# Fitting a helical minibinder to a partly greasy, partly charged surface

A site that mixes exposed hydrophobic side chains with arginines poses two demands at once: a binder must cover the nonpolar surface while leaving each charge with water or a partner. Such a site lies on the target here, a pyridoxamine 5'-phosphate oxidase N-terminal domain-containing protein from unclassified Chloroflexota.

Target sequence: MPALPCDPAGATLSTAQRRFLVDARRAILATIDDRGWPRPVPICYVLLGEDRPVLWTPIDEKPKRVHDPMHLARIRDISSRPAVAVLVDRWSEDWSELAWLRLHGRARVLPQPAGDVLEALRDKYSQYREHRLEARPIIRIELERVTSWGRLA

Starting 90-residue minibinder: SNAEVRELQQLFAENVAYYEKNKGIKSLDDVVATLMGFIERGKELRKQAIAAGEEEDARELKELLKKLRAKLKEVKKLLKKRKAEAAAAN

Co-folded model of the target and the binder:
Amino acid sequence: MPALPCDPAGATLSTAQRRFLVDARRAILATIDDRGWPRPVPICYVLLGEDRPVLWTPIDEKPKRVHDPMHLARIRDISSRPAVAVLVDRWSEDWSELAWLRLHGRARVLPQPAGDVLEALRDKYSQYREHRLEARPIIRIELERVTSWGRLA
Amino acid sequence: SNAEVRELQQLFAENVAYYEKNKGIKSLDDVVATLMGFIERGKELRKQAIAAGEEEDARELKELLKKLRAKLKEVKKLLKKRKAEAAAAN
């Protein structure tokens, strides 16, 4: 049955949730490995899109020549099992300032980034201007559910 | 579901298009990892389709898995060749 007006798919971010997510510099991405275990790794990322926000995170290359098969594992995890979680938190010894935000979503590994995504990454992380991200895969995460707690603002 | 089958078909097509233009060792490693993941996803989707009695989806996934496995074999062969060439050159 096509054709009825539908609520938009995906999660809606409140203003506070969006600000918390946009301002943070590091997140933890959890993928599911071939044995069903979570594989958490730290990531850099950008959030793009106002009505249908999408989180983008590149497959990093190390600055030095280091063979690191962990990026291949992440590609394989997501390509086989697209369900992922992303966690962003703020730690403080003043516990009234604690906060976290967790996303659940579906990830896709795209073979290379679009130019607008690449520019957004380089605007947020100047170090990426020295990396060749153009020829490497990028992970696109479509949000399905957002949960948060604490002092987001 | 039919939407998940279409998504996997589209992702496979995008991966093949990338592979056709990118034959370096790092690119081939990325393609191999992706295709291995697609095969596992296709197997799980086919198991689900069979259990749900979705015969057309199951049939399409069987054919997609054949293509995925053939492409993976092709890419792995090329990757092995490229690694051997790199090792011989130091």

The binder's second helix lies against the target helix carrying L72, I75, R76 and S79. Its first helix faces the target's strand arginines R106 and R108 and loop residue P111. All structures and effects on binding described here are computed predictions, not laboratory measurements. Each variant is made from and compared with the running best, initially the starting design.

## The helix contact and the flanking salt bridges

The variant A33S+E40T is predicted to be very harmful. Binder A33 originally rests against target L72 and I75, while binder E40 only grazes target S80. After the substitutions, no reliable complex emerges. A hydroxyl may be unwelcome between two aliphatic side chains, but the effects of the two changes cannot be separated.

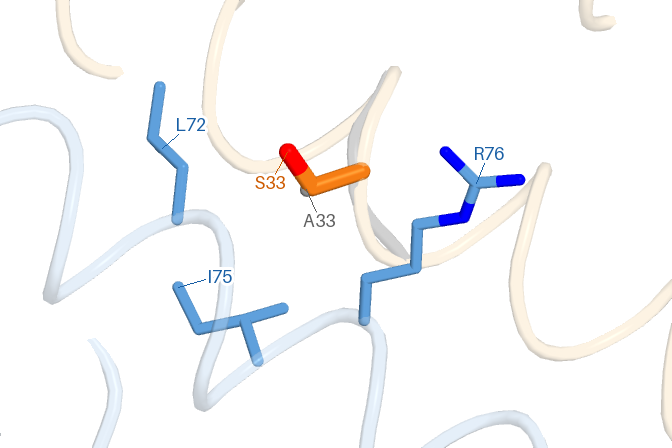
A33S overlaid on the earlier pose near target L72, I75 and R76, with the old side chain gray, the new one orange and target residues blue. Throughout, dashed lines are the polar contacts of just the one model drawn; the text follows the consensus of the predictions, so the two can differ.

E7W is predicted to do great harm. In the first helix, binder E7 forms salt bridges with target R106 and R108; with tryptophan there, the binder has no convincing placement. Exchanging a compact anion for a bulky neutral ring probably leaves both arginines without their partner.

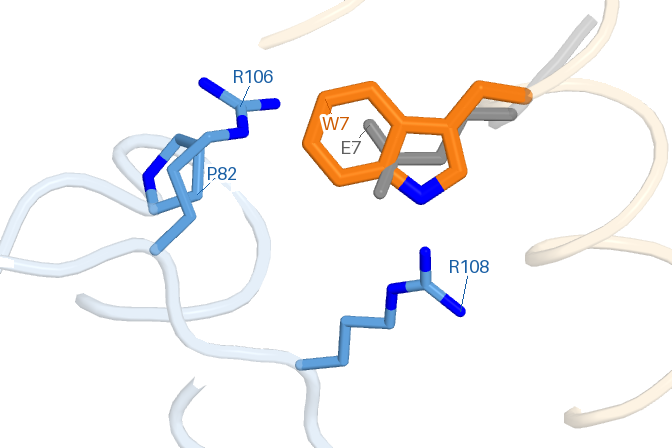
E7W overlaid on the earlier pose beside target P82, R106 and R108.

For K26E+A33S, the prediction is severe harm. Binder K26 had paired with target E61, so this variant reverses a complementary charge and also puts serine beside target L72 and I75. The resulting pose is uncertain, and either substitution could be responsible.

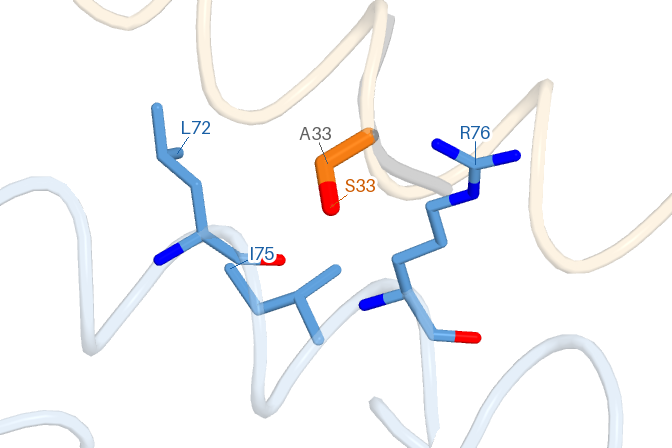
A33S superimposed on the earlier pose with target L72, I75 and R76.

## Opposite target L72 and S79

D29K is predicted to be harmful. Both the aspartate and the lysine, in the binder's second helix, lie against target L72, so the contacts do not explain the decline. Added positive charge may suit this arginine-rich site poorly.

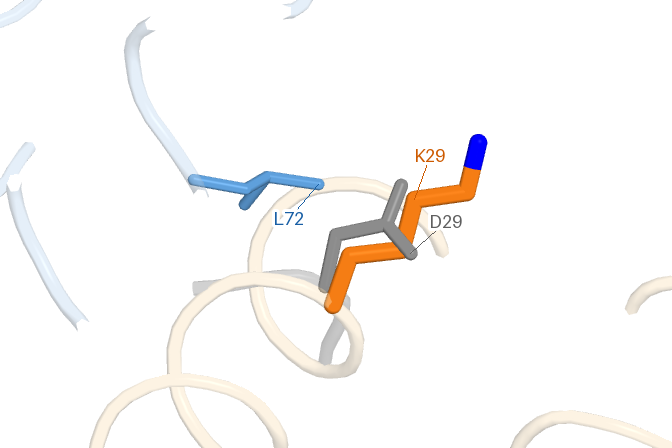
D29K beside target L72.

D29R+F38V also comes out as harmful in the prediction. Binder R29 keeps the contact with target L72, but valine scarcely reaches target S79, against which binder F38 had rested. Elsewhere, binder E14 gains a salt bridge to target R108, while target R136 loses its bridge to binder D30 and sits near the like charge of binder K26. Both reduced packing and repulsion may contribute.

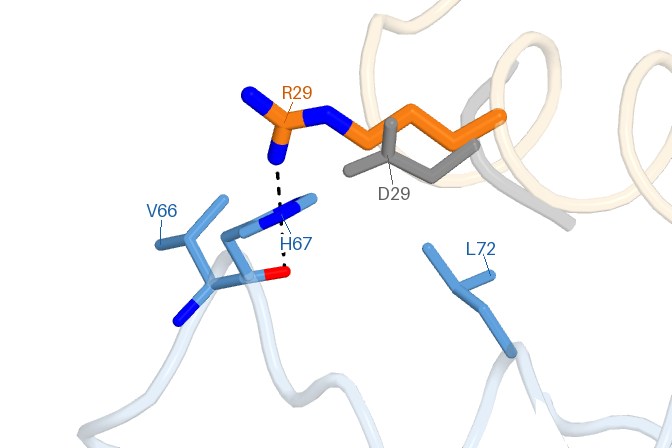
D29R with target V66, H67 and L72.

F38Y is predicted to be very harmful, although it adds only a hydroxyl. The ring still meets target S79, but the binder shifts, breaking the salt bridges from binder E7 to target R106 and from binder D30 to target R136. The longer, more polar side chain may not fit the original arrangement, with consequences well beyond its own contact.

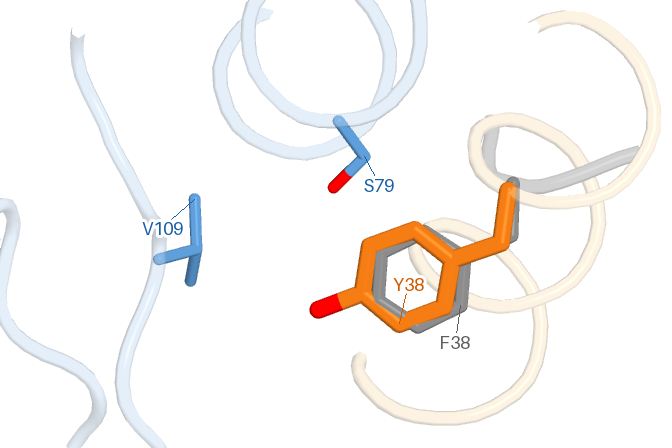
F38Y with target S79 and V109.

## Around target E61 and P111

On its own, K26E is predicted to be highly harmful. The lysine's salt bridge with target E61 disappears, and the binder adopts a different pose in which its new glutamate pairs with target R108. This suggests that the original pair helps orient the starting design, and it illustrates that a new salt bridge need not mean a better complex.

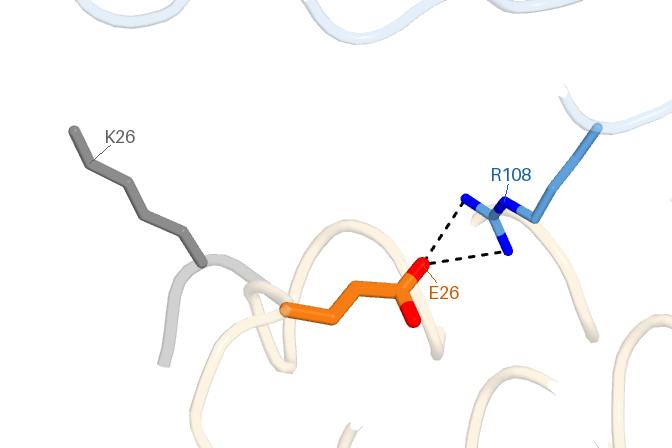
K26E near target R108, with the old binder laid onto the new pose.

Great harm is predicted for Y18R+K26R. Binder Y18 had covered target P111 and hydrogen bonded to the backbone of target A135, while binder K26 paired with target E61. The variant cannot be placed with confidence. Since position 26 stays positive, the lost aromatic ring is the likelier cause, though Y18R is not tested alone.

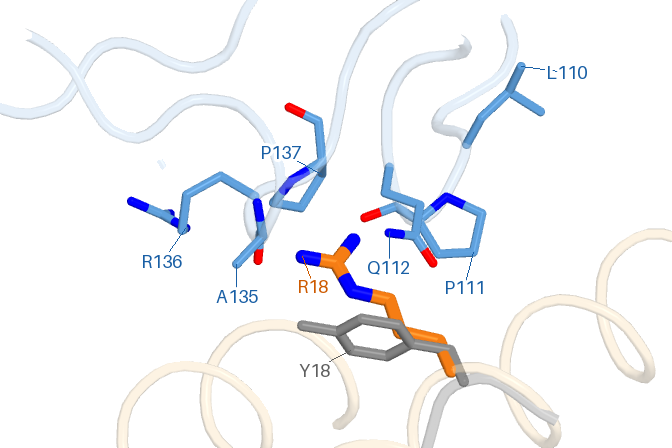
Y18R overlaid on the earlier pose near target P111, A135, R136 and P137.

## Along the target helix and the neighboring strand

F38Y+R41M is predicted to be very harmful. In the running best, binder F38 meets target S79, and binder R41 lies across target S80 and P82, close to target R106. Methionine would remove that meeting of positive charges, yet no dependable pose results. Because F38Y is already damaging alone, the methionine's share is unknown.

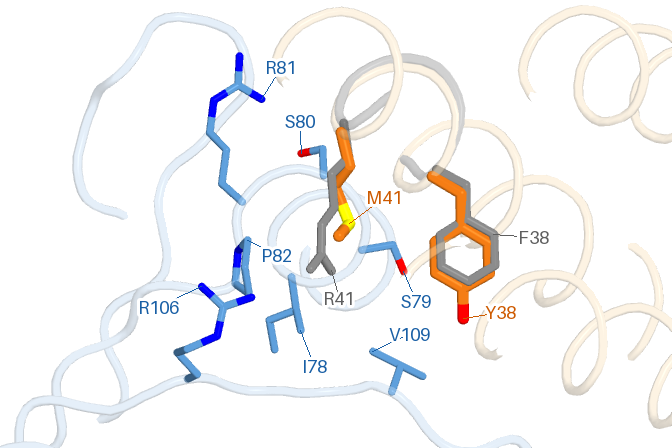
F38Y+R41M overlaid on the earlier pose near target S79, S80, P82 and R106.

The pair E4Y+A33Y is expected to be severely harmful. Binder E4 only brushes target R106, whereas binder A33 is tucked against target L72 and I75. With two tyrosines, the complex is poorly defined. Crowding at position 33 is a plausible cause, since alanine lets helices approach closely, but an effect at position 4 is not excluded.

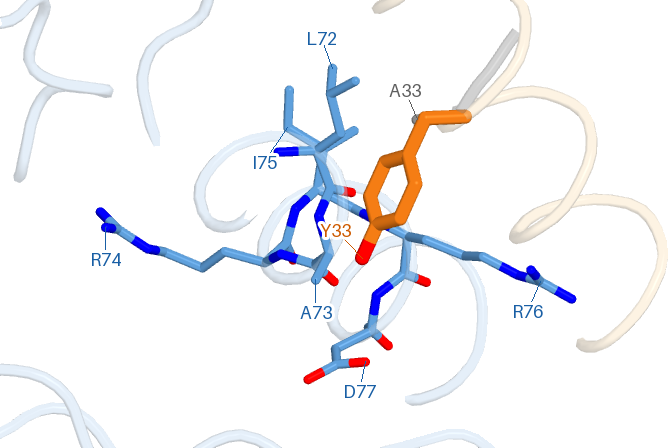
A33Y overlaid on the earlier pose along target L72 through D77.

With E7R+D29I, the predicted harm is again large. Arginine replaces the binder glutamate that paired with target R106 and R108, and isoleucine replaces the aspartate against target L72. No trustworthy arrangement remains. Repulsion among the arginines would agree with E7W in suggesting a need for an acid at position 7, although the isoleucine may contribute.

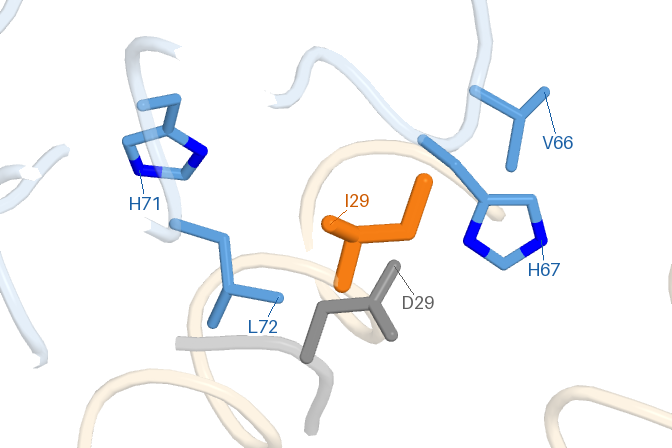
D29I with target V66, H67, H71 and L72.

R41S alone is predicted to be very harmful. Serine is probably too short to cover target S80 and P82 as the arginine does, and the binder's position becomes uncertain. The packing of binder R41 apparently outweighs any repulsion from target R106.

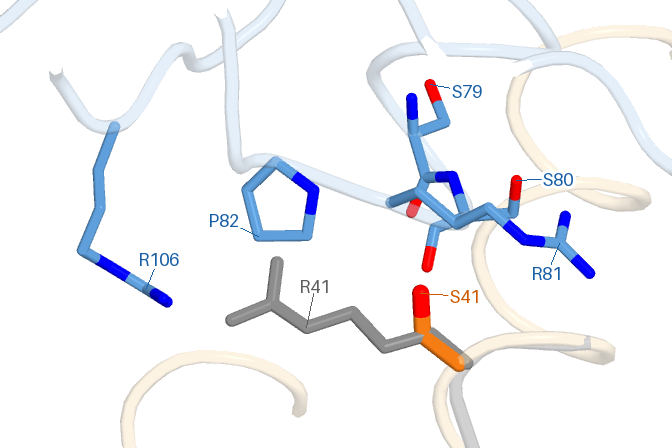
R41S overlaid on the earlier pose near target S80, P82 and R106.

T34G+F38Y is likewise predicted to do serious harm. Binder T34 lightly touches target I75 and S79, one helical turn from binder F38, and the variant has no well-defined pose. Glycine tends to destabilize helices, but the tyrosine could account for the result by itself.

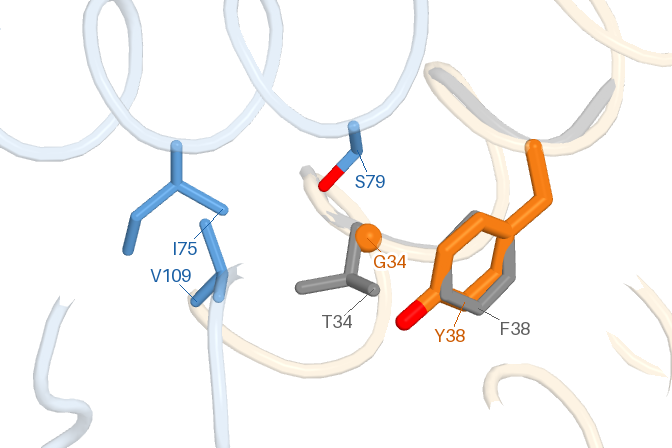
T34G+F38Y overlaid on the earlier pose with target I75, S79 and V109.

The prediction for F38T is strongly harmful. Threonine keeps only a glancing contact with target S79. Binder E40 now bridges to target R76 and R81 and rests on target S80, but these gains do not compensate. Taken with the tyrosine and valine variants, this suggests that position 38 needs both the reach and the nonpolar character of phenylalanine.

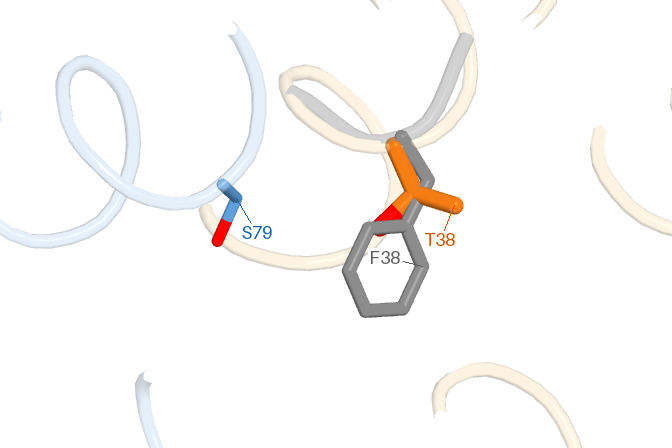
F38T beside target S79.

## Between target I75 and P137

D30F is predicted to be very helpful. In the second helix, binder D30 had touched target I75 and P137 while forming a salt bridge with target R136. Phenylalanine gives up the bridge, keeps both packing contacts and extends to target V109, L110 and P111. The likely explanation is that these residues form a hydrophobic patch, where a carboxylate is costly to strip of water and an aromatic ring buries nonpolar surface.

Elsewhere, binder E14 gains a salt bridge to target R108, binder Y18 loses its hydrogen bond to target A135, and binder D29 and A33 ease away from target L72. D30F is carried forward as the running best.

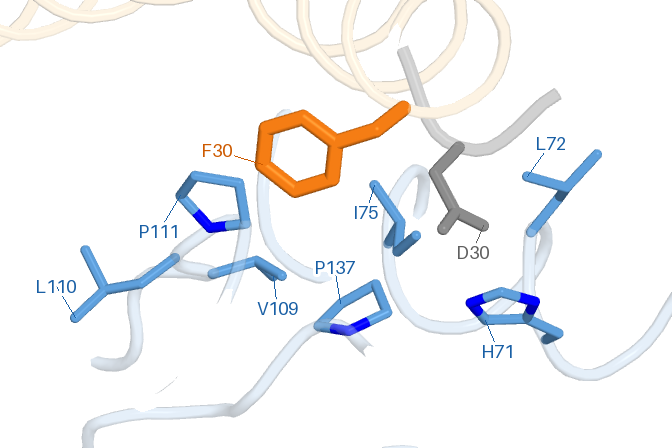
D30F among target I75, V109, L110, P111 and P137.

## The two ends of the target helix

Added to D30F, D29E+E44R is predicted to be helpful. Binder position 29 only skims target L72 with either acid. Binder E44 had no consistent contact, whereas the arginine hydrogen bonds to both the backbone and side chain of target S80 and lies against target R81 despite their like charges. Arginine's length and hydrogen bond donors plausibly explain the gain, although neither substitution is tested alone. Both are kept.

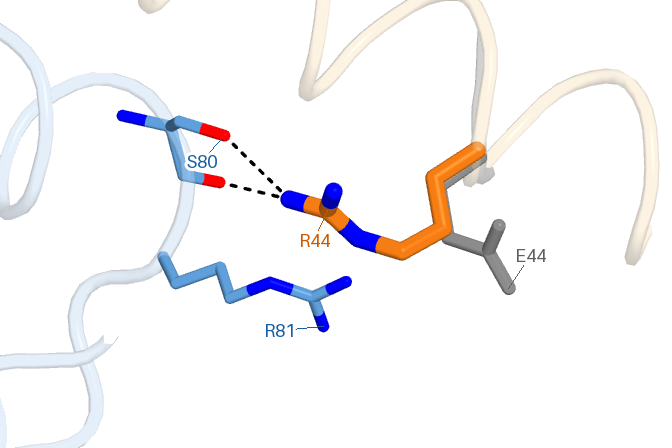
E44R with target S80 and R81.

## What this target wants from a binder

The best design overall is D29E+D30F+E44R, which has a confidently modelled interface and is predicted to be far better than the start.

Final sequence: SNAEVRELQQLFAENVAYYEKNKGIKSLEFVVATLMGFIERGKRLRKQAIAAGEEEDARELKELLKKLRAKLKEVKKLLKKRKAEAAAAN

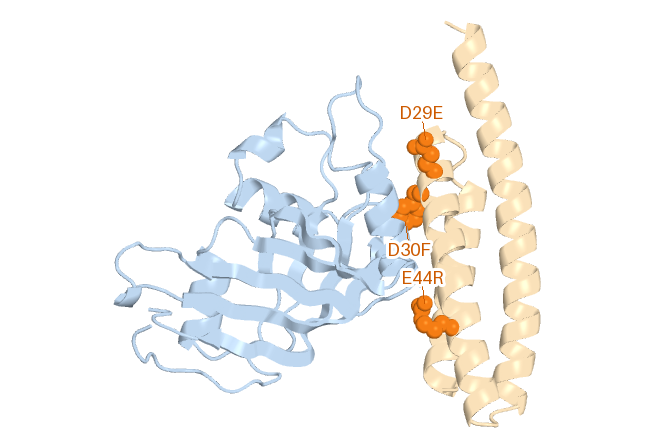
The whole final complex, with the target pale blue, the binder pale orange and side chains that differ from the start as orange spheres.

The predictions favor a nonpolar center on the binder's second helix: phenylalanine at 30 against the patch between target I75 and P137, a small alanine at 33 against target L72 and I75, and phenylalanine at 38 over target S79. Binder T34 and M36 add packing against target I75 and R76, respectively, and binder Y18 covers target P111.

Around this center, they favor binder acids at 7 and 14, which in the final complex pair with target R106 and R108, and binder arginines at 41 and 44, which pack and hydrogen bond where the target helix ends. An acid at 29 and lysine at 26 are worth retaining, although the lysine's salt bridge is not evident in the final complex.

The predictions argue against removing the acid at binder position 7, reversing the charge at 26 or 29, shrinking or hydroxylating the side chain at 38, and shortening the one at 41. Paired substitutions also caution, less firmly, against replacing binder Y18 or A33. Charge alone is an incomplete guide at this site: a salt bridge can be worth trading for broad hydrophobic contact, and an arginine can sit near another when it also packs and forms hydrogen bonds.